An arginine stands out from one helix of the target, its long, charged side chain flanked by leucines and a valine. Acidic residues cluster toward the start of that helix, and a neighbouring loop and helix add a proline, an isoleucine and a methionine. This site belongs to a response regulator receiver domain protein from Nitrososphaeria, and a 71-residue minibinder lays two helices across it.

Target sequence: MQSSNSVVRNRKVVMICEDEQELLDLYSRVLGLKYDVIKVCSGAECIHEYLEKKAKGSPVDLLFLDYKLGDMLGDDVAKKIKKMNGIKIILISAYNLDEPTKNELIENKYIEKYLQKPIRMKQIIQVAAEAI

Starting binder: KLTYAWLIDLFESYLADSQAELARLLRAGDRSAAGEHDLAFVRGHIRFLKTLIKNVKRRLREQEARGEPPN

Computed backbone of the complex, before any changes:
């Protein structure tokens, strides 16, 4: 879709942080239909890429963040990013996080929403559209 | 907990969903530009999922050949 007053507008940018490569590739393909996608496979890479894009003035609009990463937990990544002015974060987890943990993350605005794996591909599309 | 077997089951469920969506699109017969785009995406997505499943199955076989326990 394009209008005359948005000819030079680039698509919104979504970052996906997931340490399982095939799942990362799947999420990226699905979201790539509407968004420019940045793939990162660790918490450290996620934070580094966020800072690099911010410094270049090309910020990320939304982060899909897996809870259990090989190097870090996703809630720690979300808290570090929030400390640096933050972006909207959707947390995805195969683990059943307890209600106090989920409530703390949402009430303090560390994340916008929590999704438990497995997630349907139409669900990830819907959540992205609602958050952006 | 993500194991290779878990990923295979997940991706096969996505494949089944996409095959059902393809059947639905074919029954609808929407020949507009939007309908053609939907068909093309779903067909490509099915091929992509089959590739992911093949890759994970290969990784599982390699893990078993090395005698490594799952996860």
């Amino acid at each position: 879709m394009q209008s005359s007053n948005s000819v030079v507008r680039n698509r919104k940018v979504v970052m996906i942080c997931e340490d399982e490569q095939e799942l990362l590739d799947l999420y990226s393909r699905v979201l790539g239909l509407k968004y420019d996608v940045i793939k990162v496979c660790s918490g450290a890479e996620c934070i580094h890429e966020y800072l690099e894009k911010k410094a270049k003035g090309s910020p990320v609009d939304l982060l899909f963040l897996d809870y259990k990463l090989g190097d870090m937990l996703g809630d720690d990544v979300a808290k570090k990013i929030k400390k640096m002015n933050g972006i909207k974060i959707i947390l995805i987890s195969a683990y059943n996080l307890d209600e106090p943990t989920k409530n703390e993350l949402i009430e303090n605005k560390y994340i916008e929403k929590y999704l438990q794996k497995p997630i349907r591909m139409k669900q990830i599309i819907q959540v992205a559209a609602e958050a952006i | 907990k993500l194991t290779y077997a878990w990923l295979i089951d997940l991706f096969e469920s996505y494949l089944a969903d996409s095959q059902a969506e393809l059947a639905r699109l074919l029954r609808a017969g929407d020949r507009s530009a939007a309908g053609e785009h939907d068909l093309a995406f779903v067909r490509g997505h099915i091929r992509f999922l089959k590739t992911l499943i093949k890759n994970v199955k290969r990784r599982l076989r390699e893990q078993e050949a090395r005698g490594e326990p799952p996860n």

Every structure and binding effect described here is a computational prediction, not a measurement. Mutations are always in the binder, and each variant is compared with the parent, the best design up to that point.

## F48D and R59A

For F48D with R59A, predicted binding to the target is steady. In the parent, F48 lies against target D25, L26 and R29, while R59 forms salt bridges with target E20 and E22. The aspartate keeps only R29, now as a charge partner, the alanine makes no lasting contact, and the binder shifts. The new salt bridge may offset the losses, but the two effects cannot be separated. Neither mutation is kept.

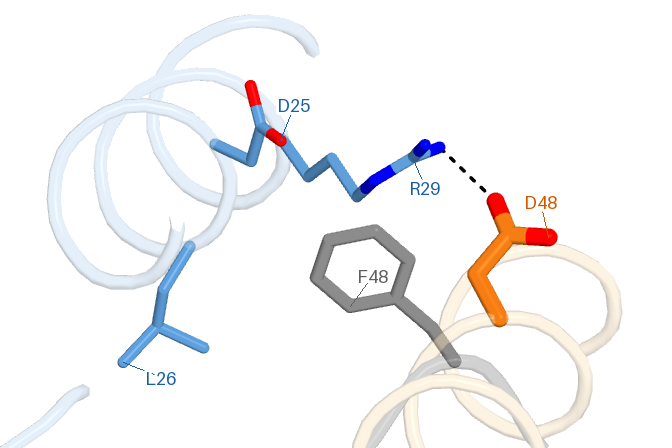
F48D beside target D25, L26 and R29, with the old side chain gray, the new one orange and target residues blue. Throughout, dashed lines are the polar contacts of just the one model drawn; only those that persist from model to model count as bonds in the text.

## H45T

H45T on the target is a probable improvement, and a large one. The histidine, in the binder's second helix, hydrogen-bonds to target R29; threonine keeps that bond and also rests against the arginine. The first helix adjusts too, with W6 and L7 gaining target L23 as F11 loses it, and L10 trading target P118 for L26. A smaller side chain plausibly lets the binder seat better. This variant becomes the parent.

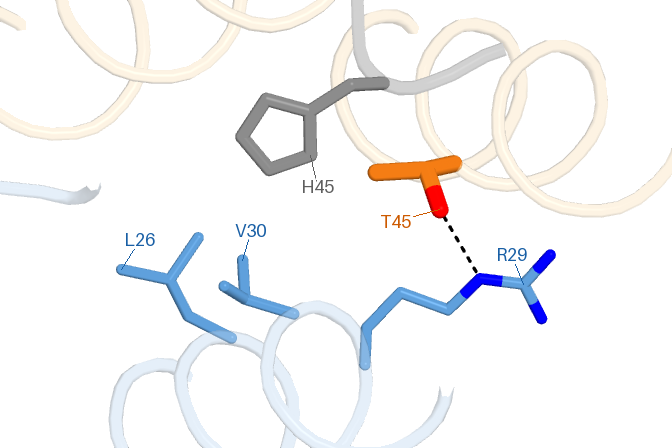
H45T with target L26, R29 and V30.

## D38Y

The D38Y variant shows poorer predicted binding. The aspartate only grazes target L33, whereas tyrosine presses against it. Contacts along the first helix are reshuffled: some form, but W6 leaves target L23, L10 leaves L26 and Y14 leaves V30. The ring may win its local contact at the expense of the overall fit. D38 stays.

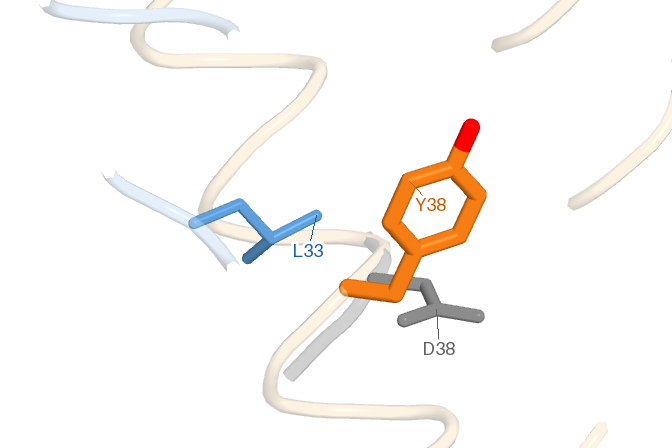
D38Y near target L33, with the old binder laid onto the new pose.

## T45Y and F48N

Once T45Y and F48N are in the sequence, affinity is expected to be far lower. The parent holds target R29 with both T45 and F48, and F48 also covers target D25 and L26. The variant cannot be placed reliably on the target, so there are no new contacts to interpret and neither mutation can be singled out. Both are dropped.

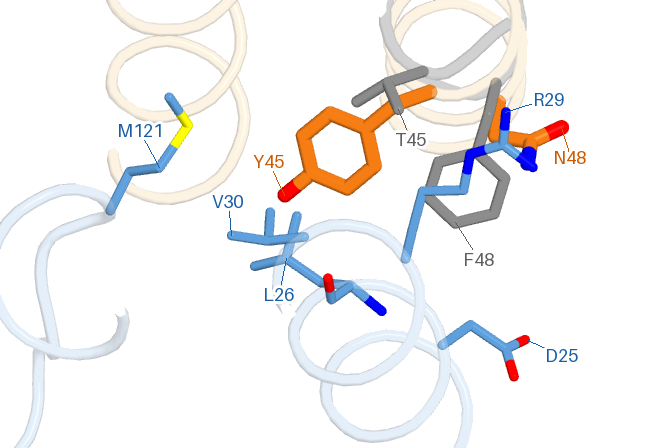
T45Y and F48N laid onto the parent's pose, near target D25, L26, R29, V30 and M121.

## T45Q

With T45Q in place, modelled binding falls sharply. Glutamine still hydrogen-bonds to target R29 but no longer nestles against it, and the first helix loses the contacts with target L23 and L26 that arrived with threonine. Histidine, glutamine and threonine can all make the hydrogen bond, so threonine's advantage more likely lies in its compact shape. The parent keeps T45.

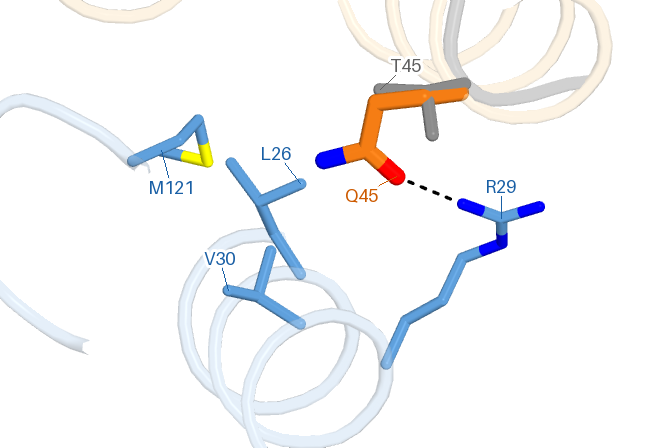
T45Q with target L26, R29, V30 and M121, the old binder laid onto the new pose.

## L2P and V56F

For the variant carrying L2P and V56F, binding to the target probably improves. L2, in the binder's opening loop, only brushes target L23, A94 and K117, while proline settles against target E20. In the second helix, phenylalanine turns valine's marginal contact with target E22 into a fuller one. Either change could help by covering the acidic end of the site, and both pass into the new parent.

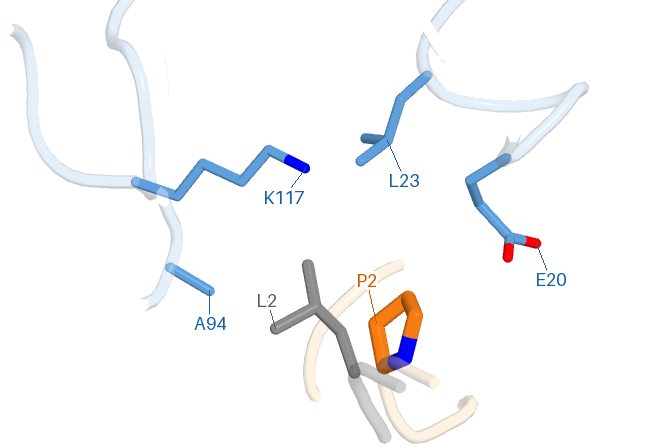
L2P with target E20, L23, A94 and K117.

## L52R

L52R is a probable improvement on this target. In the current parent, the leucine has no stable partner on the target. Arginine reaches target E22 and D25, lying along both and forming salt bridges with them. A polar side chain seems to suit this acidic surface better than a hydrocarbon does, though this comparison alone cannot say whether the charge is needed. L52R is carried forward.

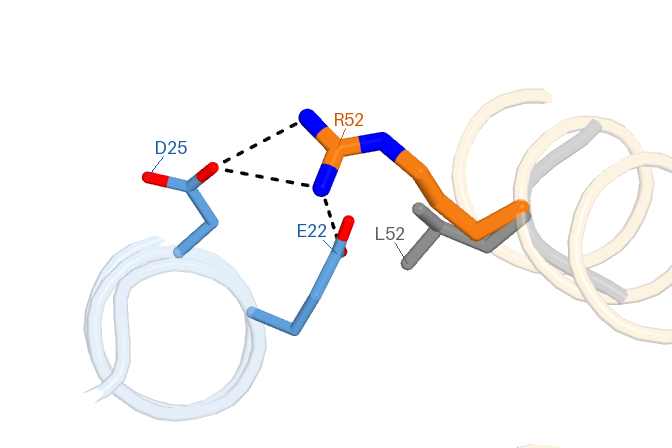
L52R facing target E22 and D25.

## F48I

The F48I variant shows essentially unchanged binding in the prediction. Phenylalanine spans target D25, L26 and R29, while the shorter isoleucine reaches only R29. Binder R52 also lets go of target D25, and the backbone of binder F41 gains a hydrogen bond to R29. The ring at position 48 appears replaceable despite its broad contact. The parent stays as it is.

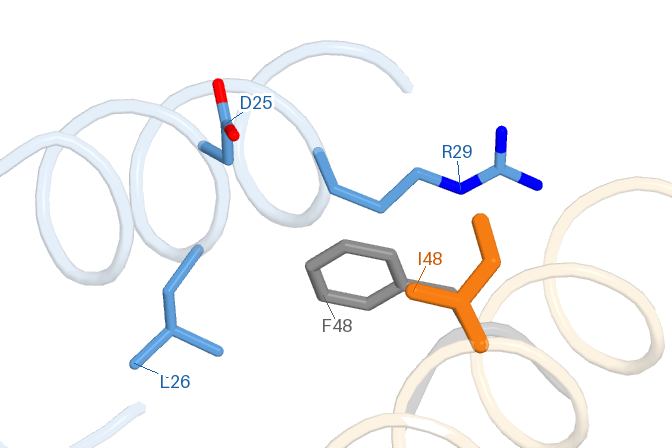
F48I with target D25, L26 and R29.

## W6L and F41V

Once W6L and F41V are introduced, computed affinity is lower. W6 leans on target L23 and P118, and leucine holds neither. F41 covers target R29, G32 and L33, of which valine retains only L33. Both mutations remove aromatic surface from the interface, a likely cause of the decline, although the share of each is unknown. Neither is kept.

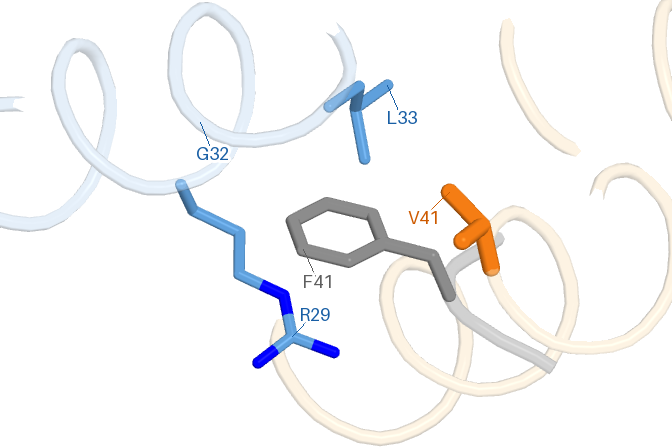
F41V beside target R29, G32 and L33.

## R52H

With R52H in place, predicted binding stays about level. The salt bridges to target E22 and D25 disappear, and histidine only skims E22. Losing them at so little cost suggests that arginine's advantage over leucine does not depend on charge pairing. R52 remains in the parent.

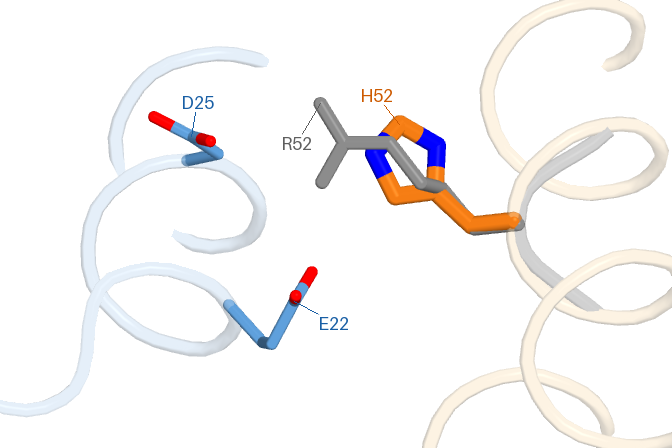
R52H facing target E22 and D25.

## Y14E and E64R

For the variant with Y14E and E64R, binding to the target probably deteriorates. Y14, in the first helix, sits among target L26, V30, I119, R120 and M121 and hydrogen-bonds to the backbone of I119. Glutamate pairs with R120 and bonds to the backbone of M121, but abandons L26, V30 and I119. Binder position 64 has no lasting target contact with either side chain, so suspicion falls on Y14E, though this pair does not prove it. Both mutations are set aside.

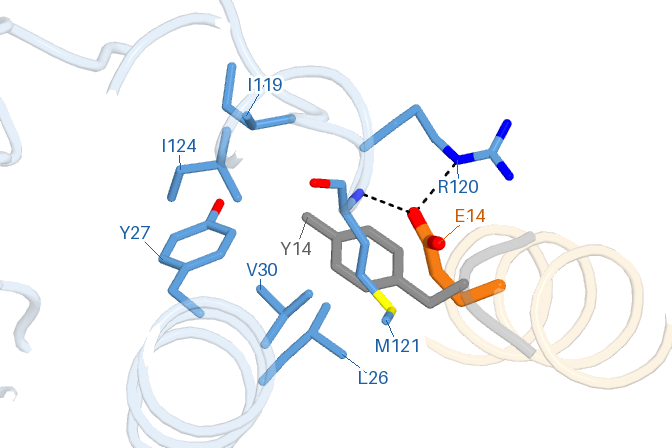
Y14E among target residues including L26, V30, I119, R120 and M121.

## R52Q

For R52Q, modelled binding to the target is steady. Glutamine gives up the salt bridges to target E22 and D25 and finds no stable contact in their place. Arginine, histidine and glutamine thus perform alike, which their contacts do not explain; their shared polarity may be what counts. The parent is unchanged.

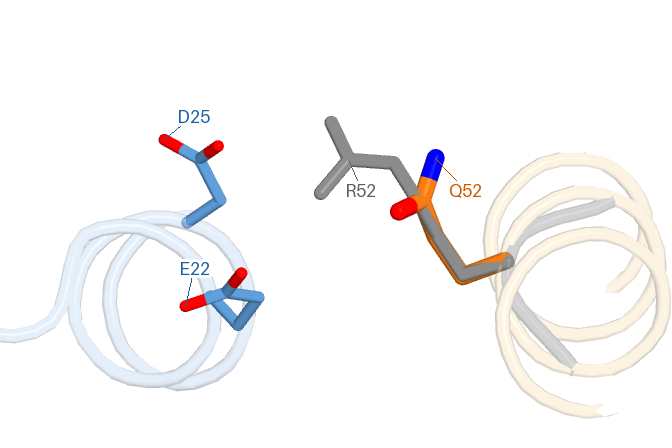
R52Q facing target E22 and D25.

## H37V

H37V on the target is a probable wash. The histidine, in the second helix, makes only glancing contact with target R11 and L33, and valine makes none that lasts. A position this peripheral presumably has little to lose. The mutation is not adopted.

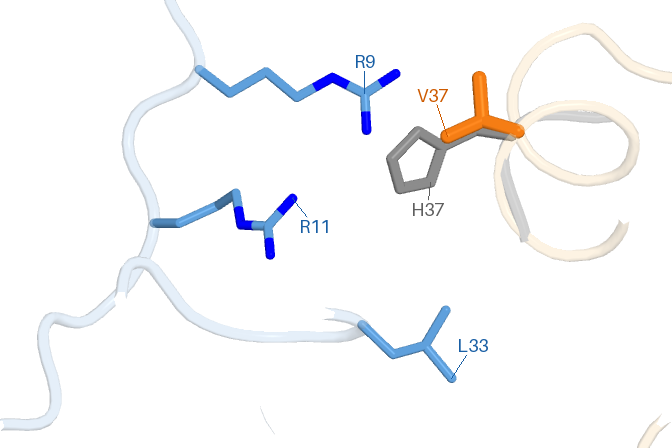
H37V near target R9, R11 and L33.

## F41Y

The F41Y variant shows about the same computed binding. Tyrosine covers target R29, G32 and L33 just as phenylalanine does, and adds hydrogen bonds with R29. Such bonds often bring little net gain because they replace bonds to water, which may be the case here. The parent retains F41.

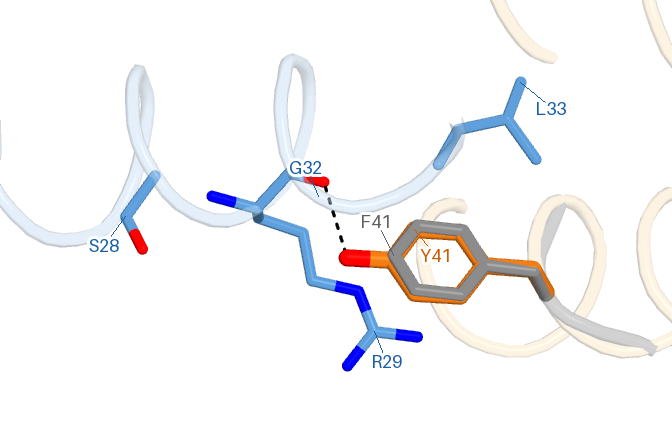
F41Y with target S28, R29, G32 and L33.

## L10D and R52W

Once L10D and R52W are in the sequence, predicted affinity is much lower. L10 rests on target L26, whereas aspartate turns to target R120 for a salt bridge and bonds to the backbone of M121. Tryptophan touches target E22 but lacks arginine's salt bridges. The whole binder shifts, pulling K1 and P2 off target E20 and W6 off L23. A charge in a hydrophobic patch and a bulky ring on an acidic surface could each contribute. Neither mutation is kept.

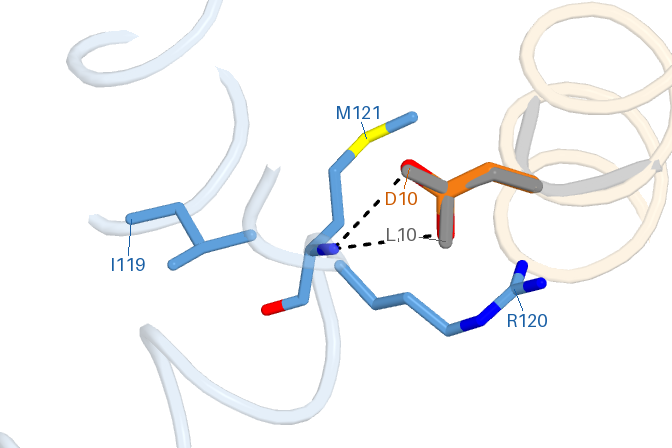
L10D with target I119, R120 and M121, the old binder laid onto the new pose.

## L10F

With L10F in place, binding is predicted to stay level. Leucine contacts target L26 alone, while phenylalanine also reaches L23, Y27, P118 and I119. Binder W6 loses target P118 at the same time, so the ring may partly take over surface that was already covered. More contact need not mean a better design, and L10 stays.

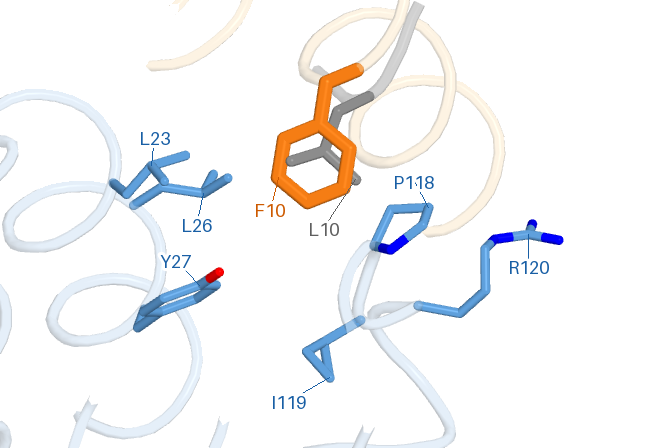
L10F among target L23, L26, Y27, P118, I119 and R120.

## Y14E

For Y14E on its own, binding to the target probably deteriorates. Glutamate again trades tyrosine's contacts with target L26, V30 and I119 for a salt bridge to R120 and a hydrogen bond to the backbone of M121. This mutation is therefore enough to produce a decline without E64R. The new polar interactions apparently cannot replace a ring seated among hydrophobic side chains. Y14 is retained.

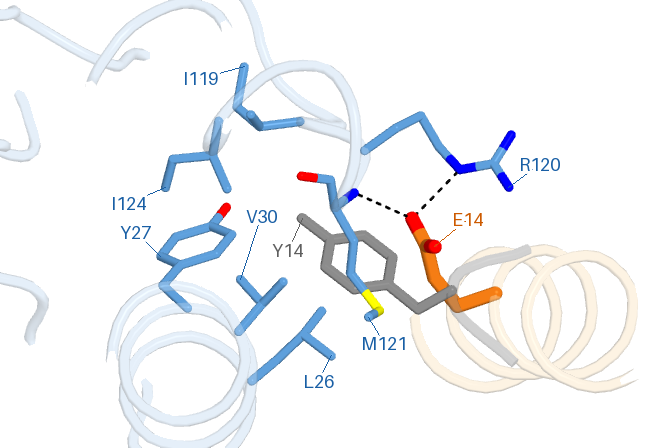
Y14E with target L26, Y27, V30, I119, R120, M121 and I124.

## T45W

For T45W, predicted binding to the target is lower. In this parent, threonine touches only target R29, while tryptophan extends to L26, V30 and M121 as well. Its neighbours lose ground: Y14 parts from target I119, D38 from L33 and F41 from R29. The large ring may crowd the interface, in keeping with the other larger residues tried here. T45 stays.

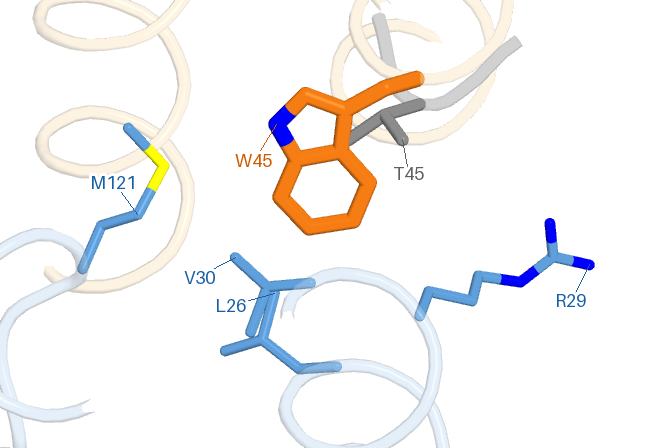
T45W with target L26, R29, V30 and M121.

## What the target wants

The best design of the series carries L2P, H45T, L52R and V56F. It is predicted to bind far better than the starting binder, and its interface is modelled with confidence.

Final binder: KPTYAWLIDLFESYLADSQAELARLLRAGDRSAAGEHDLAFVRGTIRFLKTRIKNFKRRLREQEARGEPPN

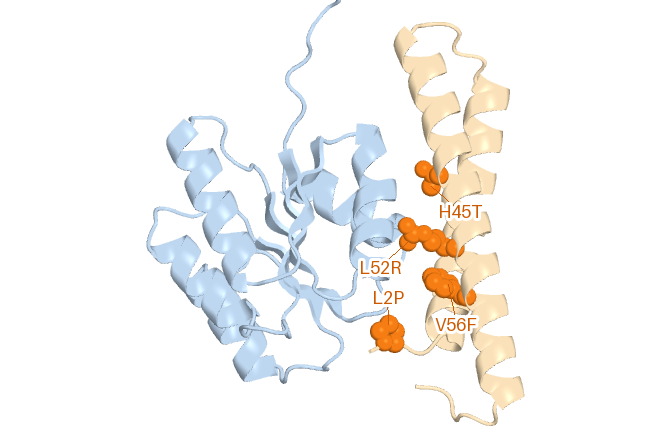
The final complex, with the target pale blue, the binder pale orange and the side chains that differ from the start as orange spheres.

The predictions favor, most clearly, a compact threonine at binder position 45 against target R29, where histidine, glutamine and tryptophan all fare worse. They also favor tyrosine at 14, seated among target L26, V30, I119 and M121. Aromatic residues at 6 and 41, covering target L23 and P118 on one side and R29, G32 and L33 on the other, are supported as a pair, with phenylalanine or tyrosine serving at 41. Position 10 accepts leucine or phenylalanine against target L26, while 37 and 48 tolerate some change.

At the acidic end of the site, around target E20, E22 and D25, the predictions favor binder P2 and F56 together and a polar residue at 52, whether arginine, histidine or glutamine. They argue against bulk at 45, tyrosine at 38, glutamate at 14, shrinking 6 and 41 together, and combining aspartate at 10 with tryptophan at 52. Overall, they favor a close hydrophobic fit with a polar edge, and extra contacts or salt bridges do not reliably improve on it.